Researcher: The target is the CdiI immunity protein domain-containing protein from Agrobacterium.

Target sequence: MSNTTIIERIKTTWYDFSVGELALTAFIDNYHRDVDAPEGLPYPLIVEAREIAHELQALVWAIKEDCVVDTLPAFRSLTAWIAKVQALRN

Starting nanobody, numbered sequentially like the target: QVQLQESGGGLVQAGGSLRVSCAASGRTSILLVSAWFRQAPGKEREFLAAMNVLGVTRYGDSVRGRFTISRDYAKNSVDLQLDGLRPEDTAVYYCAAALDNYRPWLEERYDYWGQGTQVTVSS

Computed backbone of the complex, before any changes:
Amino acid sequence: MSNTTIIERIKTTWYDFSVGELALTAFIDNYHRDVDAPEGLPYPLIVEAREIAHELQALVWAIKEDCVVDTLPAFRSLTAWIAKVQALRN
Amino acid sequence: QVQLQESGGGLVQAGGSLRVSCAASGRTSILLVSAWFRQAPGKEREFLAAMNVLGVTRYGDSVRGRFTISRDYAKNSVDLQLDGLRPEDTAVYYCAAALDNYRPWLEERYDYWGQGTQVTVSS
Repeated sequence: MSNTTIIERIKTTWYDFSVGELALTAFIDNYHRDVDAPEGLPYPLIVEAREIAHELQALVWAIKEDCVVDTLPAFRSLTAWIAKVQALRN
Repeated sequence: QVQLQESGGGLVQAGGSLRVSCAASGRTSILLVSAWFRQAPGKEREFLAAMNVLGVTRYGDSVRGRFTISRDYAKNSVDLQLDGLRPEDTAVYYCAAALDNYRPWLEERYDYWGQGTQVTVSS
């Protein structure tokens, strides 16, 4: 699977999540799977994405357990990461 | 542990404008979407607008172009600007908030609700 195909799948699931057509947990599952693909993104972006995915999963657990968490840092990191991916050549 | 309180309702003449506000308090940092619904007597609750944590908005078809949802970060509120009001817009306006951004037009997805504010539009 090429970088172009993985990037397009990430963009699609991001769009679906952002407009409310995909639940957060489903987005996180797809995101984690896509960035772990063998033909995936440049390594620094993969490392950053894994940290973001883990942070988002922790938010879901904290919310489900009625804990207090701040969601903004994770979503800001994710938005910035998406912008980096969108800027990749090809 | 989130409380929502609507304000800004009242009586307005047809063609007029009104701004309703939804003040949130408590552990509001867990909220992923905020929305406005309304309910007229004898009718089902109707989705009007939503804004999620990313700033993405969604509008119900009947109010598209007339109502505008916005966030006031200083007041920690989500506001709905009601323009071009008609007598059929008369209803109780409710704000709601949820812990997930999935299908924000569905009222059953919302975990927290305000008490409502009455908007009455006269002919």

All structures and binding outcomes here are predicted by a model, not measured.

How does mutating the nanobody's leucine 54 to glutamine and arginine 103 to asparagine compare with the starting sequence?

Modeller: It falls far short in predicted affinity, and the complex has no reliable arrangement. In the parent sequence, Leu54 in CDR2 nestles against target Trp14, Phe17, Ser18 and Phe75, while Arg103 in CDR3 bonds backbone to backbone with target Gly20. A polar amide probably suits that aromatic patch poorly, though neither mutation is tested alone.

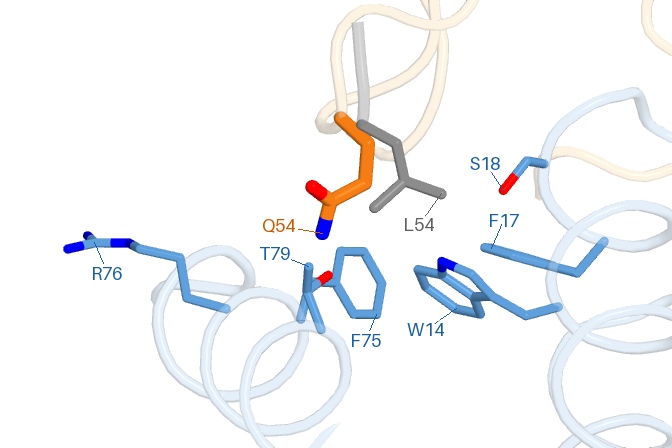
Leucine 54 to glutamine beside target Trp14, Phe17 and Phe75, with the old side chain gray, the new one orange and target residues blue. In every panel, a dashed line is a polar contact in that particular model; a bond that most other predictions lack is treated as absent in the text.

Researcher: How is binding affected by arginine 58 to asparagine?

Modeller: Hardly at all, in the prediction. Arg58 in CDR2 hydrogen-bonds to the backbone of target Val19, which the shorter asparagine only grazes. That bond appears dispensable.

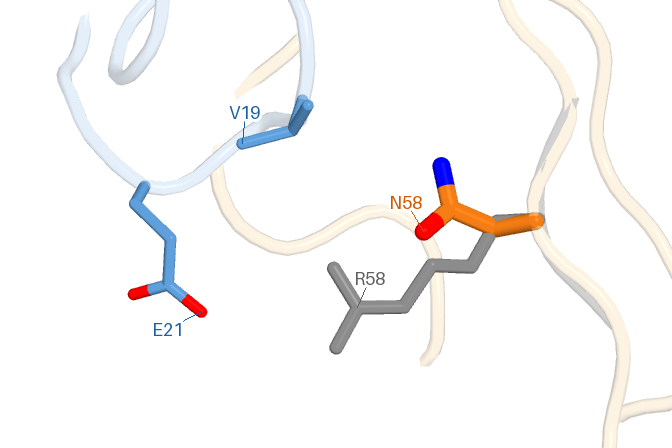
Arginine 58 to asparagine near target Val19 and Glu21.

Researcher: Would serine 29 to asparagine with arginine 103 to lysine improve the design?

Modeller: No, it is a predicted sideways move. In CDR1, Ser29's hydrogen bonds to target Val69 and Thr71 give way to Asn29 resting against target Asp70. Lys103 keeps the bond to target Gly20, which needs only backbone atoms.

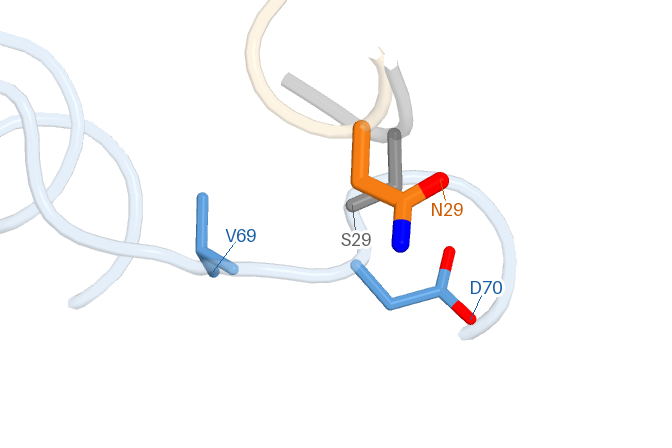
Serine 29 to asparagine near target Val69 and Asp70.

Researcher: Does combining arginine 27 to histidine, aspartate 100 to glutamate and arginine 103 to threonine tighten binding?

Modeller: No, it is predicted to bind about as tightly. His27 in CDR1 settles against target Val68, which arginine only brushes. The longer Glu100 in CDR3 reaches the backbone of target Leu24, and Thr103 retains its backbone bond. Ser29 loses its bond to target Thr71, so gains and losses may cancel. The starting sequence remains the parent.

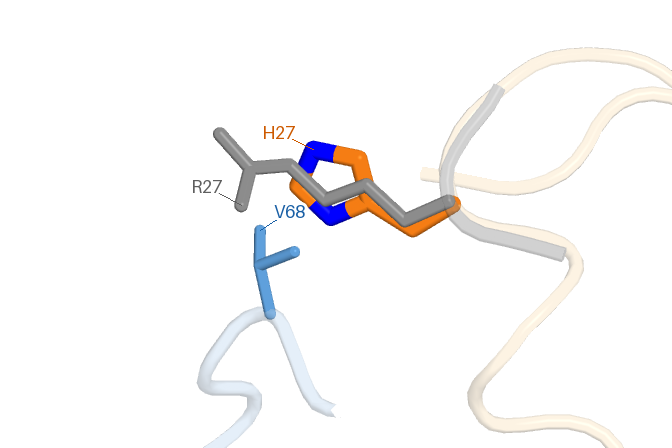
Arginine 27 to histidine beside target Val68.

Researcher: Is tyrosine 102 to histidine expected to keep, gain or lose binding?

Modeller: Likely to keep it. Tyr102 in CDR3 lies across target Glu21, Leu22 and Ala23. The smaller ring still covers the latter two, which seems sufficient, even with Leu54 slipping off target Phe17.

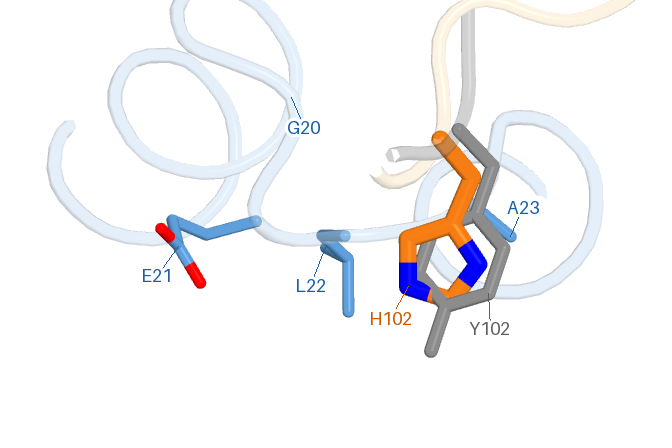
Tyrosine 102 to histidine against target Glu21, Leu22 and Ala23.

Researcher: How does leucine 31 to tyrosine compare with the parent sequence?

Modeller: It matches it closely in predicted affinity. Neither side chain at this CDR1 position touches the target consistently, so the added ring has nothing to grip.

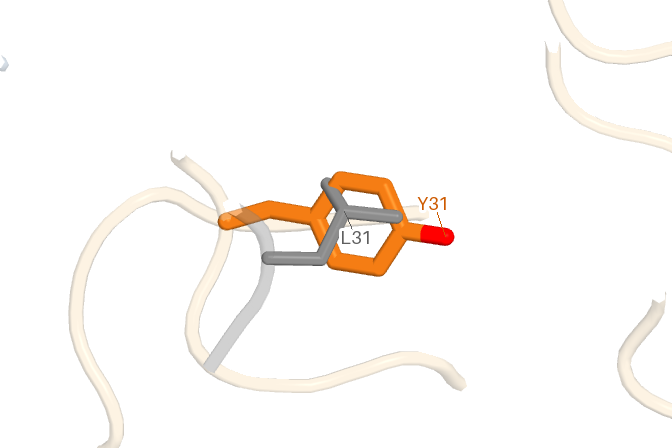
Leucine 31 to tyrosine, with no target residue close enough to show.

Researcher: What does arginine 58 to lysine do to binding?

Modeller: Little, by prediction. Lysine keeps the charge but loses the bond to target Val19 and finds no lasting partner, again suggesting that bond matters little.

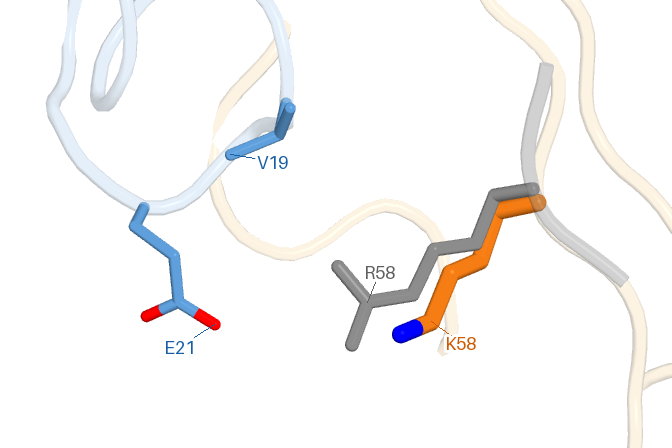
Arginine 58 to lysine near target Val19 and Glu21.

Researcher: Would arginine 27 to histidine with isoleucine 30 to arginine be an improvement?

Modeller: Yes, a predicted improvement, and it becomes the parent sequence. Ile30 in CDR1 simply leans on target Ile63. Arg30 preserves that contact, hydrogen-bonds to its backbone and forms a salt bridge with target Asp66. His27 rests on target Val68 and bonds to Asp66, as does the backbone of the nanobody's Gln1. Surrounding this acidic residue with hydrogen-bond donors plausibly explains the gain, though the mutations may depend on each other.

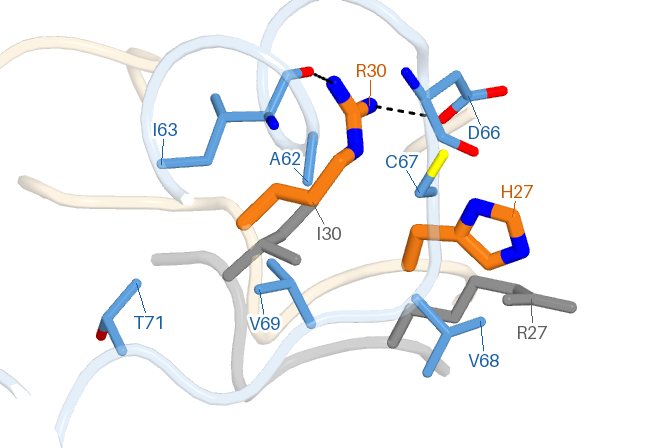
Isoleucine 30 to arginine and arginine 27 to histidine around target Ile63, Asp66 and Val68.

Researcher: Does valine 56 to tyrosine bind more tightly than this new parent?

Modeller: No, about equally in the prediction. Val56 in CDR2 touches target Val19, and tyrosine extends to Ser18 as well. The ring fits without evident benefit, so valine stays.

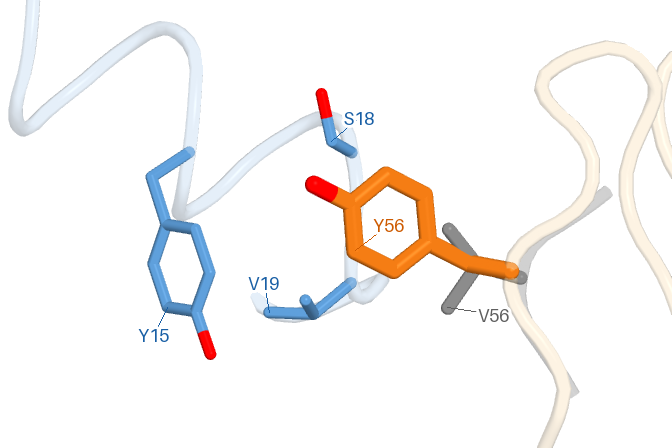
Valine 56 to tyrosine near target Tyr15, Ser18 and Val19.

Researcher: What is expected from valine 53 to threonine with arginine 58 to tyrosine?

Modeller: Likely a large loss of binding. Val53 in CDR2 sits against target Leu72 and Phe75, which threonine, similar in size but polar, only skims. Tyr58 hydrogen-bonds to the target backbone from Ser18 to Gly20, but gives up the salt bridge Arg58 makes with target Glu21 in this parent. Earlier tolerance at 58 points toward the lost hydrophobic contact, without proving it.

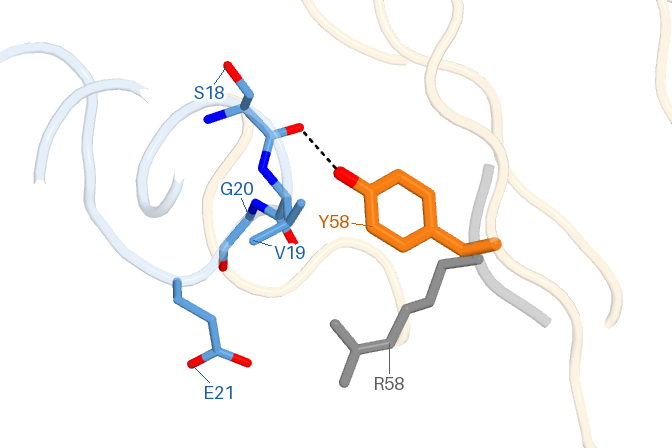
Arginine 58 to tyrosine beside target Ser18, Val19, Gly20 and Glu21.

Researcher: How does arginine 30 to glutamine with valine 53 to isoleucine compare?

Modeller: It falls short of the parent's predicted affinity. Neutral Gln30 still hydrogen-bonds to target Asp66 but loses the salt bridge and its hold on target Ile63. His27 and Gln1 also loosen from Asp66. Ile53 keeps target Leu72 but misses Phe75, so either mutation could be responsible.

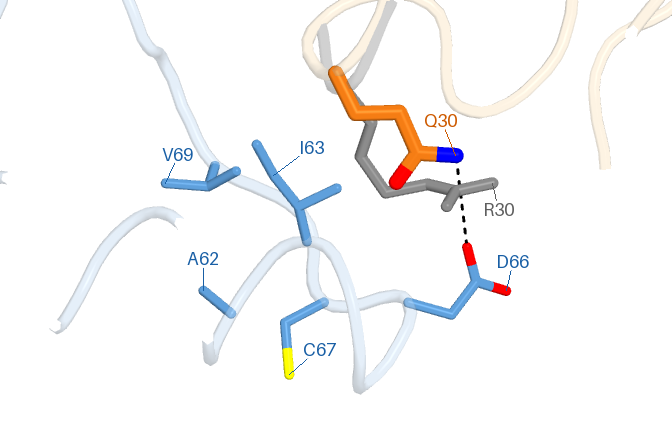
Arginine 30 to glutamine near target Ile63 and Asp66.

Researcher: How is binding affected by valine 53 to phenylalanine with tyrosine 102 to tryptophan?

Modeller: Negatively, in the prediction. Phe53 trades target Leu72 for Phe17, while Trp102 covers the same residues as tyrosine. His27 loses its hydrogen bonds to target Asp66, so the added bulk may shift the nanobody's seating.

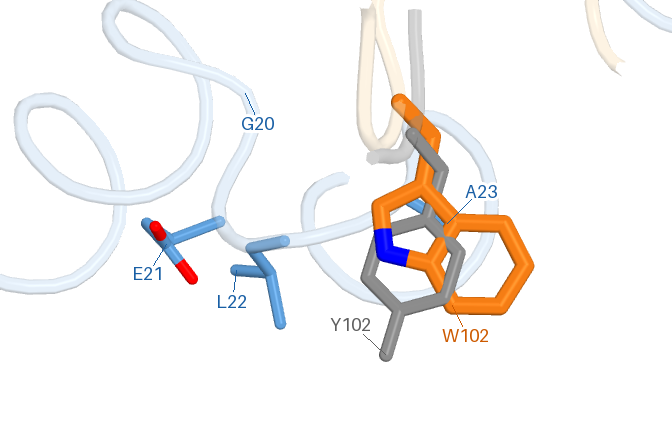
Tyrosine 102 to tryptophan against target Glu21, Leu22 and Ala23.

Researcher: Would histidine 27 to asparagine improve on the parent sequence?

Modeller: Yes, it is a predicted improvement and is carried forward. Asn27 keeps the hydrogen bonds to target Asp66 and the contact with Val68, and adds a bond to the backbone of target Cys67. The compact amide seems well matched to this loop's backbone.

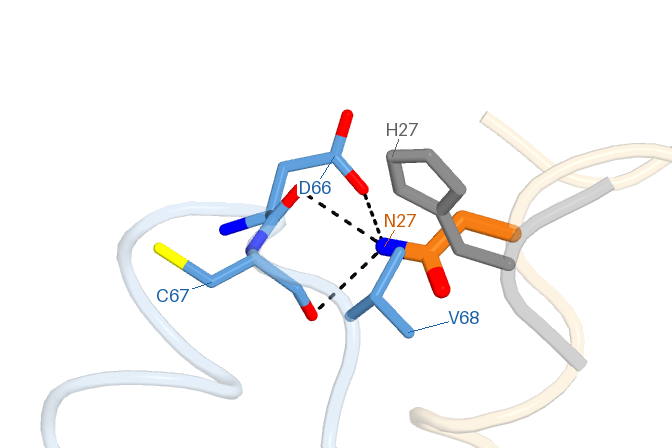
Histidine 27 to asparagine beside target Asp66, Cys67 and Val68.

Researcher: Does asparagine 27 to histidine, with valine 56 to tyrosine and arginine 103 to glutamate, bind more tightly?

Modeller: No, less tightly by prediction. His27 gives up the bond to target Cys67, undoing the previous step. Tyr56 again covers target Ser18 and Val19, and Glu103 keeps its backbone bond. The reversal may be enough, although a negative charge near target Glu21 could contribute.

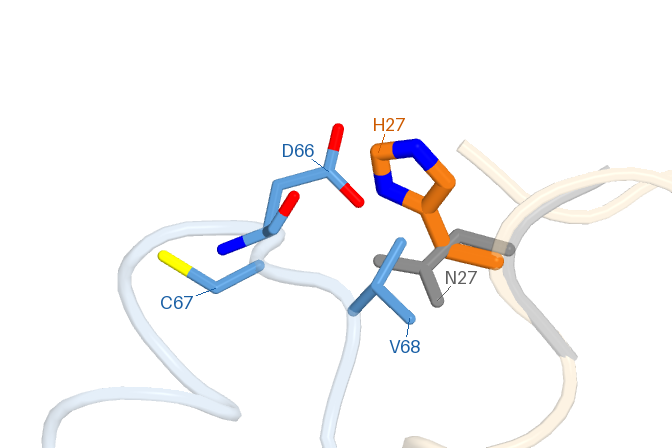
Asparagine 27 to histidine near target Asp66, Cys67 and Val68.

Researcher: Should asparagine 27 to histidine, valine 56 to tyrosine and tyrosine 102 to leucine keep, gain or lose binding?

Modeller: Likely to lose a great deal. His27 and Tyr56 behave as before. Leu102 still touches target Glu21, Leu22 and Ala23, but the nanobody's Trp105 leaves Glu21 and its Ser29 no longer rests on target Val69. A flat ring at 102 may support CDR3 better, though the contacts do not fully explain so large a drop.

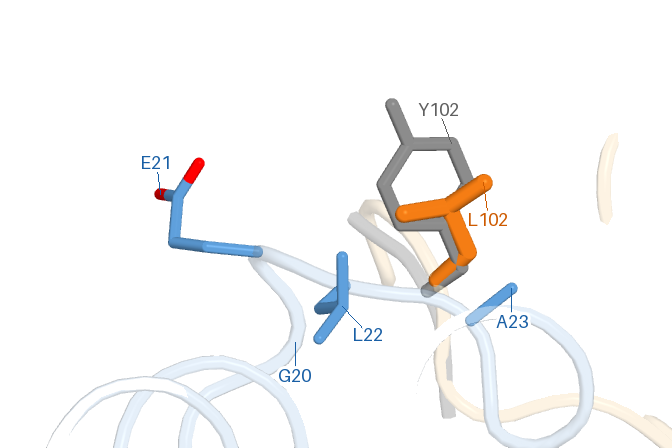
Tyrosine 102 to leucine against target Glu21, Leu22 and Ala23.

Researcher: How does asparagine 27 to histidine, with serine 29 to glycine and aspartate 100 to glutamate, compare?

Modeller: It outperforms the parent in predicted affinity and replaces it. The contacts do not explain why. His27 loses target Cys67, Gly29 gives up serine's hold on target Val68 and Val69, and Glu100 drops aspartate's contacts with target Ala23 and Leu24. Glycine might let CDR1 settle more comfortably, but no variant isolates it.

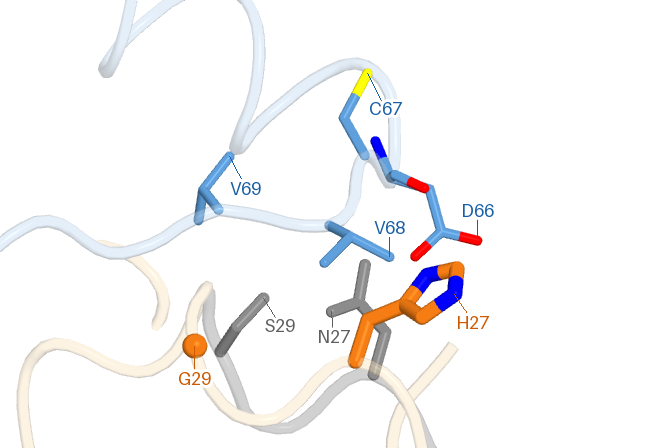
Asparagine 27 to histidine and serine 29 to glycine along target Asp66, Cys67, Val68 and Val69.

Researcher: Which design is best overall?

Modeller: That last one, which differs from the start by His27, Gly29, Arg30 and Glu100. It is predicted to bind far better, with a confidently modelled interface.

Final sequence: QVQLQESGGGLVQAGGSLRVSCAASGHTGRLLVSAWFRQAPGKEREFLAAMNVLGVTRYGDSVRGRFTISRDYAKNSVDLQLDGLRPEDTAVYYCAAALENYRPWLEERYDYWGQGTQVTVSS

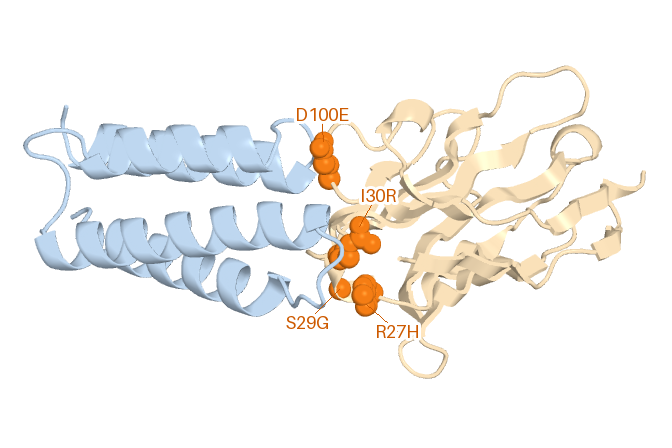
The final complex, with the target pale blue, the nanobody pale orange and side chains that differ from the start as orange spheres.

Researcher: What does this target want from a binder?

Modeller: The predictions favor hydrogen-bond donors around target Asp66: arginine at nanobody position 30, which also holds target Ile63, and histidine or asparagine at 27. Asparagine wins the direct comparison, although the best design pairs histidine with Gly29 and Glu100.

They also favor nonpolar Val53 and Leu54 against the target's Trp14, Phe17, Leu72 and Phe75, and a ring at 102 over target Glu21 to Ala23. Position 103 contributes through its backbone and accepts lysine or threonine, while 31, 56 and 58 each tolerate the single mutations tried.

The changes to avoid, all inferred from combined mutations, are polar residues at 53 or 54, extra bulk at 53, removing the charge at 30 and leucine at 102.